Designing a nanobody against an Erwinia rhodanese

The target, a rhodanese (or one domain of it) from an unclassified Erwinia: MAFPPAEPQQSAQRLAEKLAHYADAWDLATDLAQGVDAIVVIDTRSEQHYQHGHIPGAVSFPHRLMTAESLAALDRSKVYITYCDGIGCNGSTKGAWKLASAGLRVKELIGGLDFWQRDQHPLAAGTEPGSWPQQSSQPECGC

The starting nanobody, 113 residues long: EVQLVESGGGVVQPGGSLRLSCVASRITKKALLMAWYRQTPGNQRDWLATIDDEGDAEYADSVKGRFTVSRDNAKNTVYLQMNSLRPEDTALYYCRDYLRNYWGQGTLVTVSS

Modelled complex:
Amino acid sequence: MAFPPAEPQQSAQRLAEKLAHYADAWDLATDLAQGVDAIVVIDTRSEQHYQHGHIPGAVSFPHRLMTAESLAALDRSKVYITYCDGIGCNGSTKGAWKLASAGLRVKELIGGLDFWQRDQHPLAAGTEPGSWPQQSSQPECGC
Amino acid sequence: EVQLVESGGGVVQPGGSLRLSCVASRITKKALLMAWYRQTPGNQRDWLATIDDEGDAEYADSVKGRFTVSRDNAKNTVYLQMNSLRPEDTALYYCRDYLRNYWGQGTLVTVSS
């Protein structure tokens, strides 16, 4: 083993932080399918990418266009889930950092839209958020 | 309720320029995230540009370098400067208050010789 693991208590603390800061696609898809109103999904990519495909119900809010005033206008009772294309894109982290700095509760979607698509979760397209498709089968989770 | 009114559309020759305006009224707070779209018959609206309340903007690849979005916060007005116009730019142009999801009624731009 190239690198020994951390001590168990250190690992538990760090992994609890990971769970607090990240959502996986299975949990998010389950919440969206159930119509959970407490969650707002934020697509932090450009609107051009959003129009070609986005998570159903997601709001297009490019991280480059987040300002103190526009973030202050958001509903503070919600939990915001940011995403970008995937691991090679830090727009989700930049957006989440801005949201958290403005006092909003936020998590990031692990794997972004790449893993969302790989796992065959639904997509919407165009200028509007769209809605979760009715009567779709539940996605399978490999976790 | 926000009301958005686009103006400045018209007929222009290829290579010409137009400046569109979008005036926001009936608001208690300034429009924070404003966007421009265009639409041809039978197609969905295509995003062109978005500007935030600090004046930073993003552009669709199809118009980058030719179109410039700007704003005058004192007038609650957003502008779209369109240069080097081409026949394919012919469309109905809309502005949108993105966070409140209000659309204007559009202004027609026709690029023809």
């Amino acid at each position: 083993m190239a690198f020994p693991p951390a001590e168990p208590q250190q690992s538990a603390q760090r992994l609890a932080e990971k769970l607090a800061h990240y959502a996986d696609a299975w949990d998010l898809a389950t919440d969206l399918a159930q119509g959970v109103d407490a969650i707002v999904v934020i697509d932090t990519r450009s609107e051009q990418h959003y129009q070609h495909g986005h998570i159903p119900g997601a709001v297009s809010f490019p991280h480059r266009l987040m300002t103190a005033e526009s973030l202050a206008a958001l509903d503070r009772s919600k939990v915001y889930i940011t995403y970008c294309d995937g691991i090679g894109c830090n727009g989700s982290t930049k957006g989440a950092w801005k949201l958290a700095s403005a006092g909003l509760r936020v998590k990031e979607l692990i794997g972004g839209l790449d893993f969302w698509q790989r796992d065959q979760h639904p997509l919407a397209a165009g200028t509007e958020p769209g809605s979760w498709p009715q009567q779709s089968s539940q996605p399978e989770c490999g976790c | 309720e926000v009301q958005l009114v686009e103006s400045g559309g018209g007929v222009v020759q290829p290579g010409g320029s137009l400046r569109l305006s979008c005036v926001a009224s009936r608001i208690t707070k300034k429009a924070l995230l404003m966007a421009w779209y265009r639409q041809t018959p039978g197609n969905q609206r295509d995003w062109l540009a978005t500007i935030d309340d600090e004046g930073d903007a993003e552009y669709a690849d199809s118009v980058k370098g030719r179109f410039t979005v700007s704003r005058d916060n004192a007038k609650n007005t957003v502008y779209l400067q369109m240069n080097s116009l081409r026949p394919e730019d012919t469309a109905l142009y809309y502005c949108r208050d993105y966070l409140r999801n209000y659309w204007g009624q559009g202004t027609l731009v026709t690029v023809s010789s």

The site combines helical residues of the target (E47, Q48, Q51, E69, S70, A73) with loop residues (S46, V59 to P62, R64, L65, T67, G126 to P129). The nanobody meets it with framework residues and all three binding loops, CDR1 to CDR3. Numbering runs sequentially along each chain, without an antibody scheme. Every structure and binding effect here is computed, and none is measured. Each variant is made from the current lead, initially the starting design, and compared with it.

1. Problem: True or false: D56->F, in CDR2, is predicted to cost the binder some binding. Solution: True, the predicted loss is large. D56 only grazes the target's L65, and with phenylalanine there is no reliable model of the complex. An aromatic ring might seem a good partner for leucine, but this edge position may not accommodate its bulk.

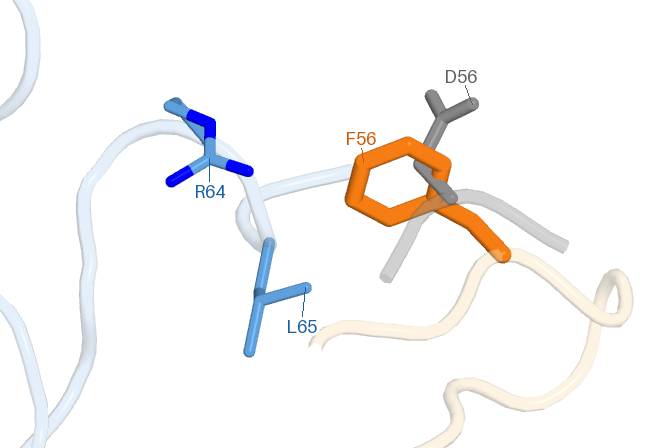
D56->F near the target's R64 and L65, with the old side chain gray, the new one orange and target residues blue. Each close-up shows one of several predicted models, with close polar atoms joined by dashes; a bond that most other predictions lack is treated as absent in the text.

2. Problem: Is L32->Q, in CDR1, tolerated without loss of predicted affinity? Solution: No, predicted affinity falls sharply. L32 rests against the target's E69 and S70, whereas the glutamine variant finds no convincing placement. Although both partners are polar, leucine's branched, nonpolar shape probably fits their surface better than a flexible amide does.

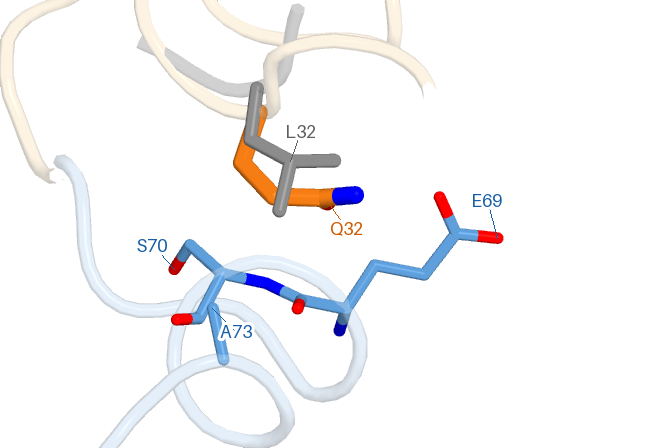
L32->Q beside the target's E69, S70 and A73.

3. Problem: Do L32->I in CDR1 and D53->S in CDR2 cost us any predicted binding? Solution: Yes, a great deal, and the binding mode becomes uncertain. In the lead, L32 lies on the target's E69 and S70, while D53 packs against and hydrogen-bonds to the target's T67. Isoleucine branches nearer the backbone, and serine is shorter and uncharged. Either could spoil the fit, and the pair cannot tell us which.

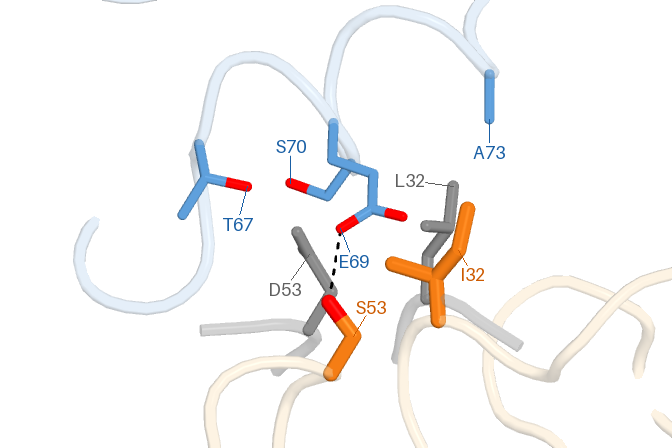
L32->I and D53->S with the target's T67, E69, S70 and A73.

4. Problem: Is the variant with R96->G and L99->F, both in CDR3, predicted to bind more tightly than the current lead? Solution: No, far less tightly, with no dependable modelled complex. R96 forms salt bridges with the target's E47 and E128 and a hydrogen bond to its T127 backbone, while L99 packs against the target's F61. Glycine cannot replace arginine's side-chain interactions, a plausible cause of the loss, though the larger phenylalanine may contribute too.

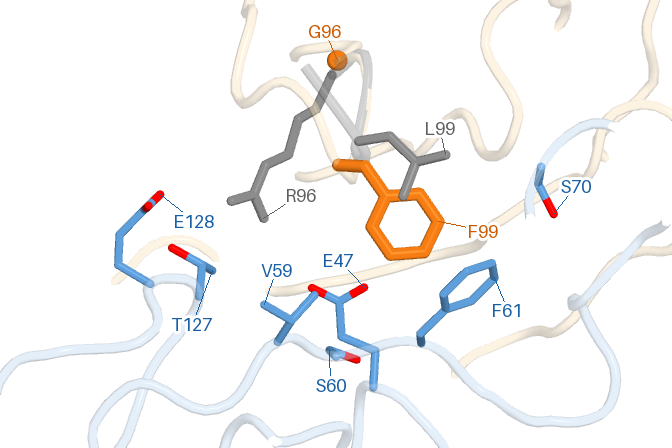
R96->G and L99->F, laid onto the earlier design's pose, near the target's E47, F61, T127 and E128.

5. Problem: Are D53->S and E54->M, in CDR2, a predicted help, a hindrance, or neither? Solution: A major hindrance, leaving no trustworthy arrangement of the two proteins. Both original residues lie against the target's T67, and D53 also hydrogen-bonds to it. D53->S is shared with variant 3, which casts suspicion on losing the aspartate, but it has a companion mutation both times.

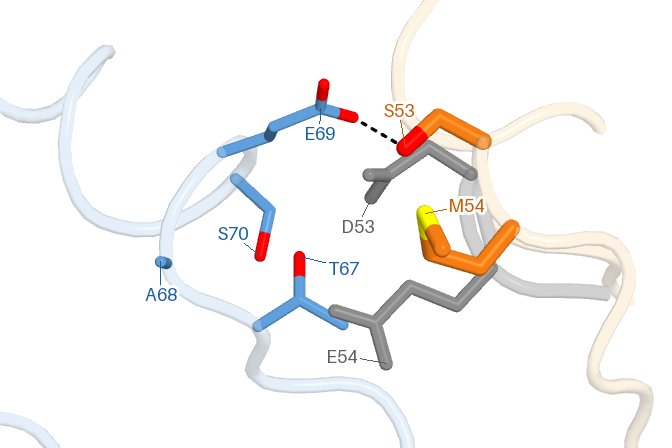
D53->S and E54->M near the target's T67 to S70.

6. Problem: True or false: E54->K in CDR2 with R100->K in CDR3 is predicted to weaken binding. Solution: False, predicted binding improves, and this variant becomes the current lead. Lysine at 54 leans on the target's T67 as glutamate did, and neither residue at 100 keeps a steady contact with the target. The contacts do not explain the gain, and neither mutation can take the credit alone.

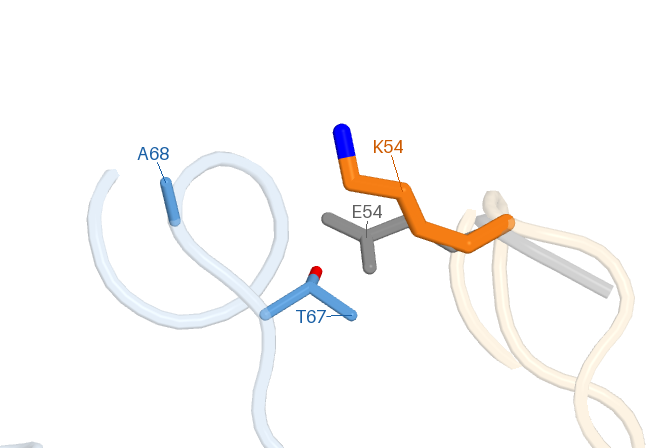
E54->K beside the target's T67 and A68.

7. Problem: Are D53->K in CDR2 and Y98->G in CDR3 tolerated without loss of predicted affinity? Solution: No, the predicted drop is large, and no credible complex emerges. D53 hydrogen-bonds to the target's T67 but sits near the like-charged E69, so a lysine might look attractive. Y98 packs against and hydrogen-bonds to the target's E47 and S60. Any benefit from reversing the charge may be outweighed by losing the aspartate's bond or by glycine leaving a gap and loosening the loop.

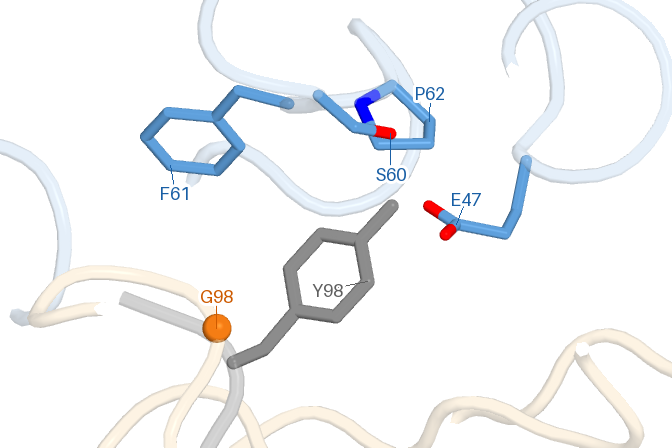
Y98->G near the target's E47, S60, F61 and P62.

8. Problem: Do D52->Y in CDR2 and Y98->T in CDR3 cost us any predicted binding? Solution: Yes, a large amount, and the model cannot place the binder with confidence. D52 nestles against the target's L65 and T67, where tyrosine may be too big. Threonine keeps a hydroxyl at 98 but probably lacks tyrosine's reach toward the target's E47 and S60. The two effects cannot be separated.

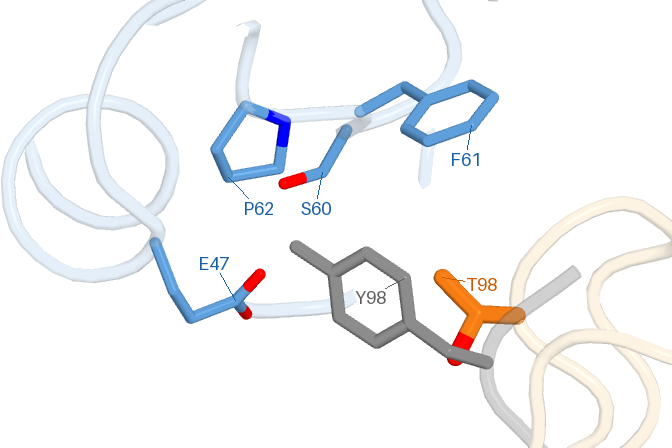
Y98->T near the target's E47, S60, F61 and P62.

9. Problem: Is the Y98->L variant, changed in CDR3, predicted to bind more tightly than the current lead? Solution: Yes, and it becomes the lead. Tyrosine's hydrogen bonds and packing with the target's E47 and S60 give way to a faint touch on E47, and the binder's framework D61 loses its hydrogen bond to the target's Q48. These losses do not explain the gain, but they show that the tyrosine's bonds are dispensable in the model. Variants 7 and 8 may therefore have suffered from their CDR2 mutations, or from side chains at 98 that are too small.

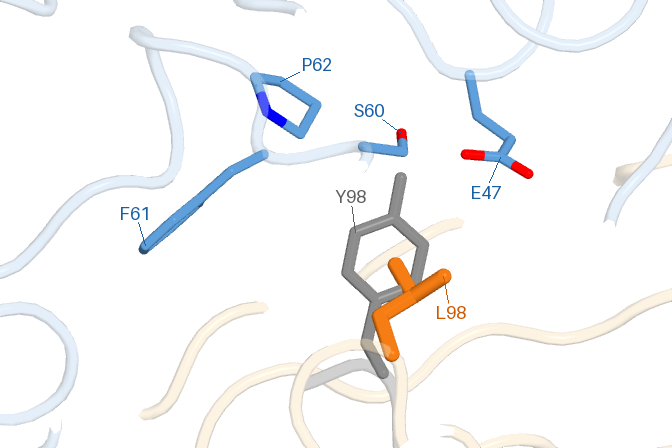
Y98->L near the target's E47, S60, F61 and P62.

10. Problem: What is the predicted verdict on K54->E with A57->T, both in CDR2: help, hindrance, or neither? Solution: Neither, really, so the lead keeps K54 and A57. Position 54 still rests on the target's T67, and position 57 still just brushes its L65. Restoring glutamate costs nothing evident in this pairing, which argues against reading variant 6 as a simple need for positive charge at 54.

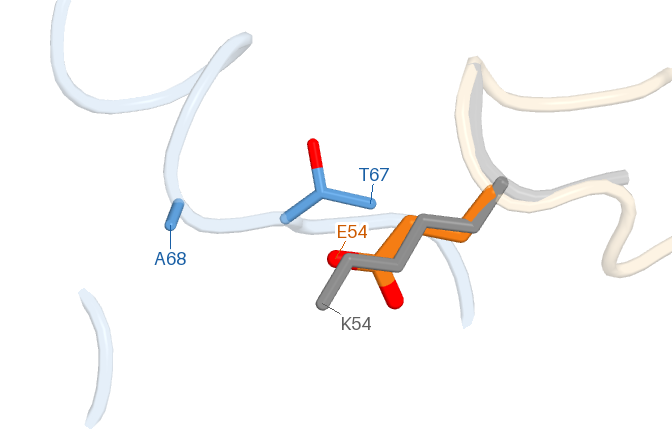
K54->E beside the target's T67 and A68.

11. Problem: True or false: K29->Y with A31->L, in CDR1, is predicted to give up some binding. Solution: False, it gains predicted binding and becomes the lead. Neither position holds a steady contact with the target before or after. Elsewhere, the binder's D53 now packs against the target's E69, and the close approach of their negative charges disappears. The mutations may act indirectly by adjusting how the loops sit, though their separate roles are unknown.

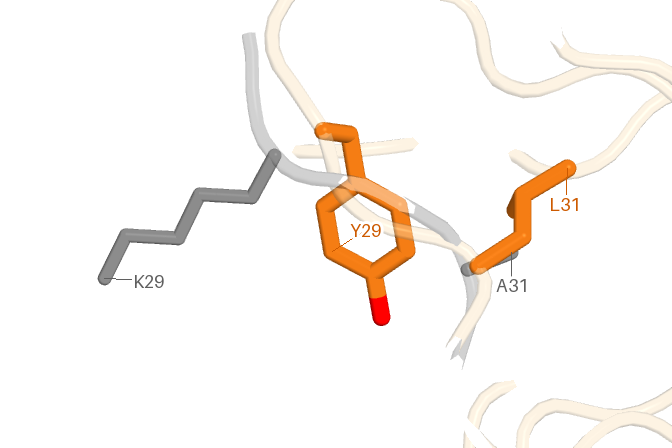
K29->Y and A31->L, with no target residue close enough to be drawn.

12. Problem: Is A57->F, in CDR2, tolerated without loss of predicted affinity? Solution: Yes, predicted affinity is about the same, and the lead stays. Like alanine, phenylalanine only skims the target's L65. Together with the threonine in variant 10, this suggests that the side chain points mostly away from the target, where extra size adds little.

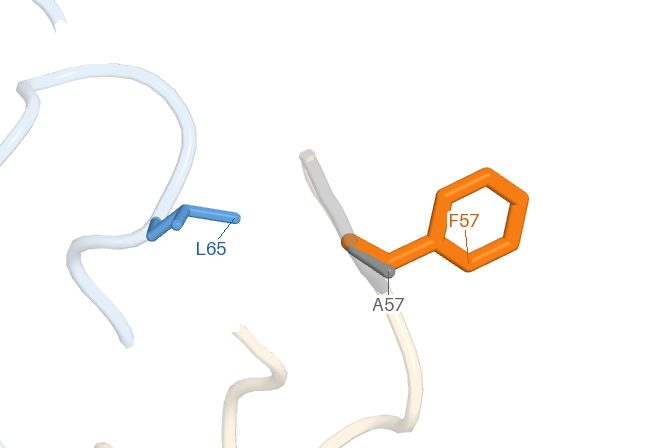
A57->F near the target's L65.

13. Problem: Does D56->S, in CDR2, cost us any predicted binding? Solution: No, it holds about level, and the lead retains D56. Serine makes the same marginal contact with the target's L65 as aspartate. The negative charge thus seems unnecessary, which points toward bulk or hydrophobicity as the trouble with phenylalanine in variant 1.

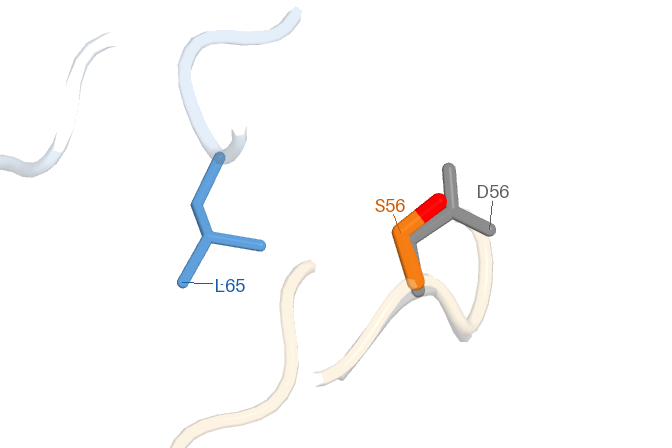
D56->S near the target's L65.

14. Problem: Is the variant with T50->Y and D53->L, in CDR2, predicted to bind more tightly than the current lead? Solution: No, much less tightly, and its position on the target is unresolved. T50 packs against the target's L65, where a tyrosine could crowd the interface. D53 lies against the target's T67 and E69, and leucine's side chain cannot reproduce its hydrogen bond to T67. Either mutation could be responsible.

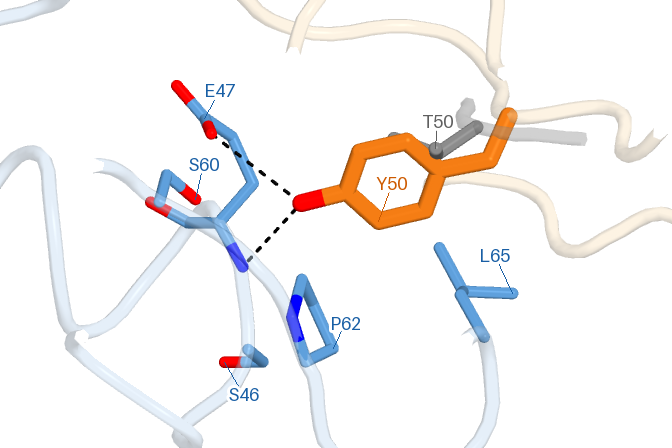
T50->Y among the target's S46, E47, S60, P62 and L65.

15. Problem: Is D52->N, in CDR2, a predicted help, a hindrance, or neither? Solution: Neither, and the lead keeps D52. Asparagine preserves the packing on the target's L65 and T67, and its amide adds a hydrogen bond to the L65 backbone. A new bond need not bring a net gain, since it may simply replace one with water. Size appears to matter more here than charge.

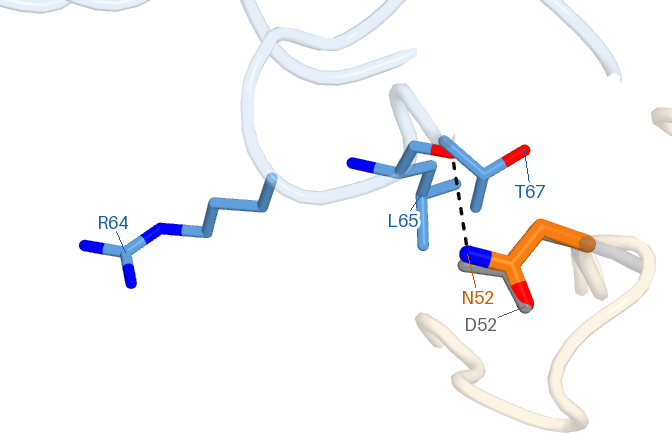
D52->N beside the target's R64, L65 and T67.

16. Problem: True or false: R96->Y with L99->W, in CDR3, is predicted to reduce binding. Solution: True, and greatly. The binder adopts a different orientation. Position 96 gives up its salt bridges to the target's E47 and E128 and its hold on T127, and lies against S70 instead. W99 touches the target's I42, V59, F61 and L74, where leucine touches only F61. This broader hydrophobic contact apparently cannot make up for the displaced interface. As in variant 4, both positions change, so arginine's role remains an inference.

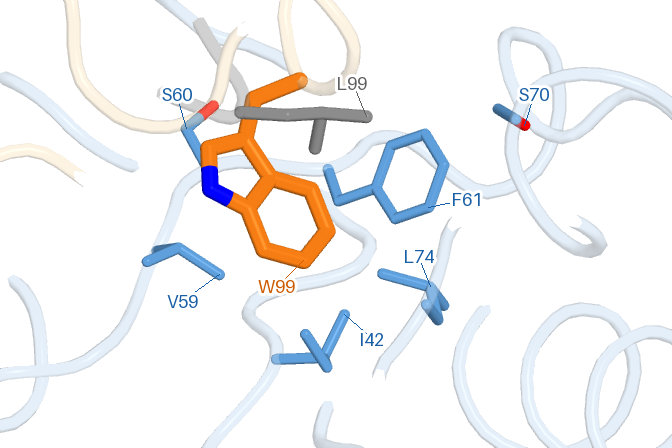
L99->W with the target's I42, V59, F61 and L74.

17. Problem: Are L32->G in CDR1 and N101->F in CDR3 tolerated without loss of predicted affinity? Solution: No, predicted affinity falls, though less than in variant 16, and the lead stands. Glycine loses leucine's packing on the target's E69 and S70. F101 trades a hydrogen bond to the target's E128 for packing on its V59 and P129. The binder's R96 also loses its salt bridge to the target's E47, and D53 again sits near the like-charged E69. The new packing seems insufficient to offset these changes, which cannot be divided between the mutations.

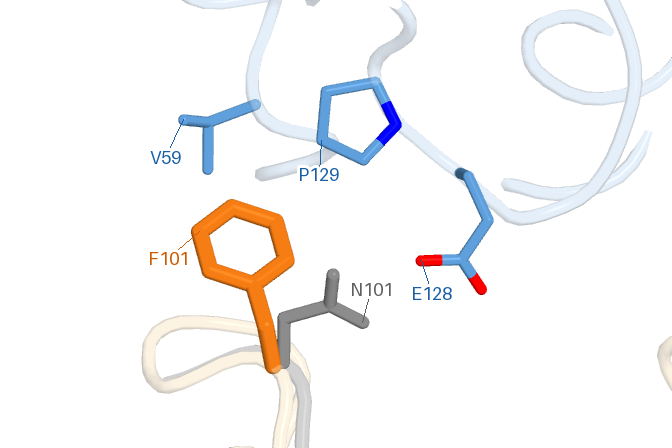
N101->F near the target's V59, E128 and P129.

The best design overall is variant 11, which carries K29->Y, A31->L, E54->K, Y98->L and R100->K: EVQLVESGGGVVQPGGSLRLSCVASRITYKLLLMAWYRQTPGNQRDWLATIDDKGDAEYADSVKGRFTVSRDNAKNTVYLQMNSLRPEDTALYYCRDLLKNYWGQGTLVTVSS

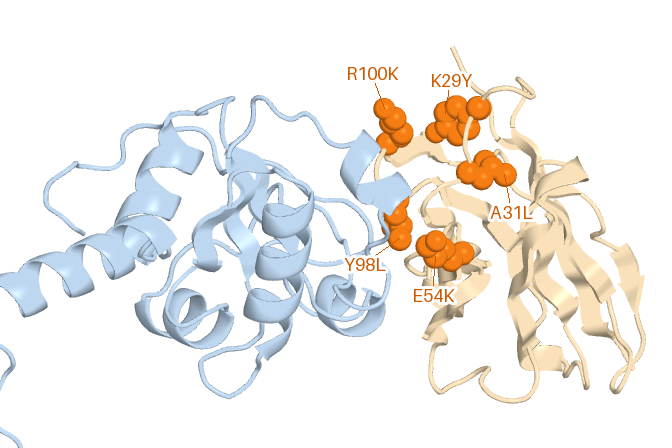
The whole final complex, with the target pale blue, the binder pale orange and side chains that differ from the start as orange spheres.

Its predicted binding is far better than the starting design's, and its interface is modelled with confidence. That interface includes salt bridges absent at the start, from the binder's K30 to the target's E69 and from the binder's E58 to the target's R64.

The predictions favor a binder that meets the target's acidic E47 and E128 with arginine at 96, supported by hydrogen bonds from Y37, N101 and W103. The framework's R45 and W47 add backbone hydrogen bonds with the target's Q51. Leucines suit the packing positions: 32 against the target's E69 and S70, 33 against its F61 and L65, and 99 against its F61. Along the target's L65 and T67, the favored side chains are compact: threonine at 50, aspartate or asparagine at 52, and a hydrogen-bonding aspartate at 53. Leucine is preferred to tyrosine at 98, the Y29 and L31 pair and the K54 and K100 pair are worth keeping, and 57 is permissive.

The predictions argue against glutamine at 32 and phenylalanine at 56. With less certainty, because the evidence comes from paired mutations, they also discourage replacing D53 or R96, putting glycine at 32, and placing large aromatics at 50, 52, 99 or 101.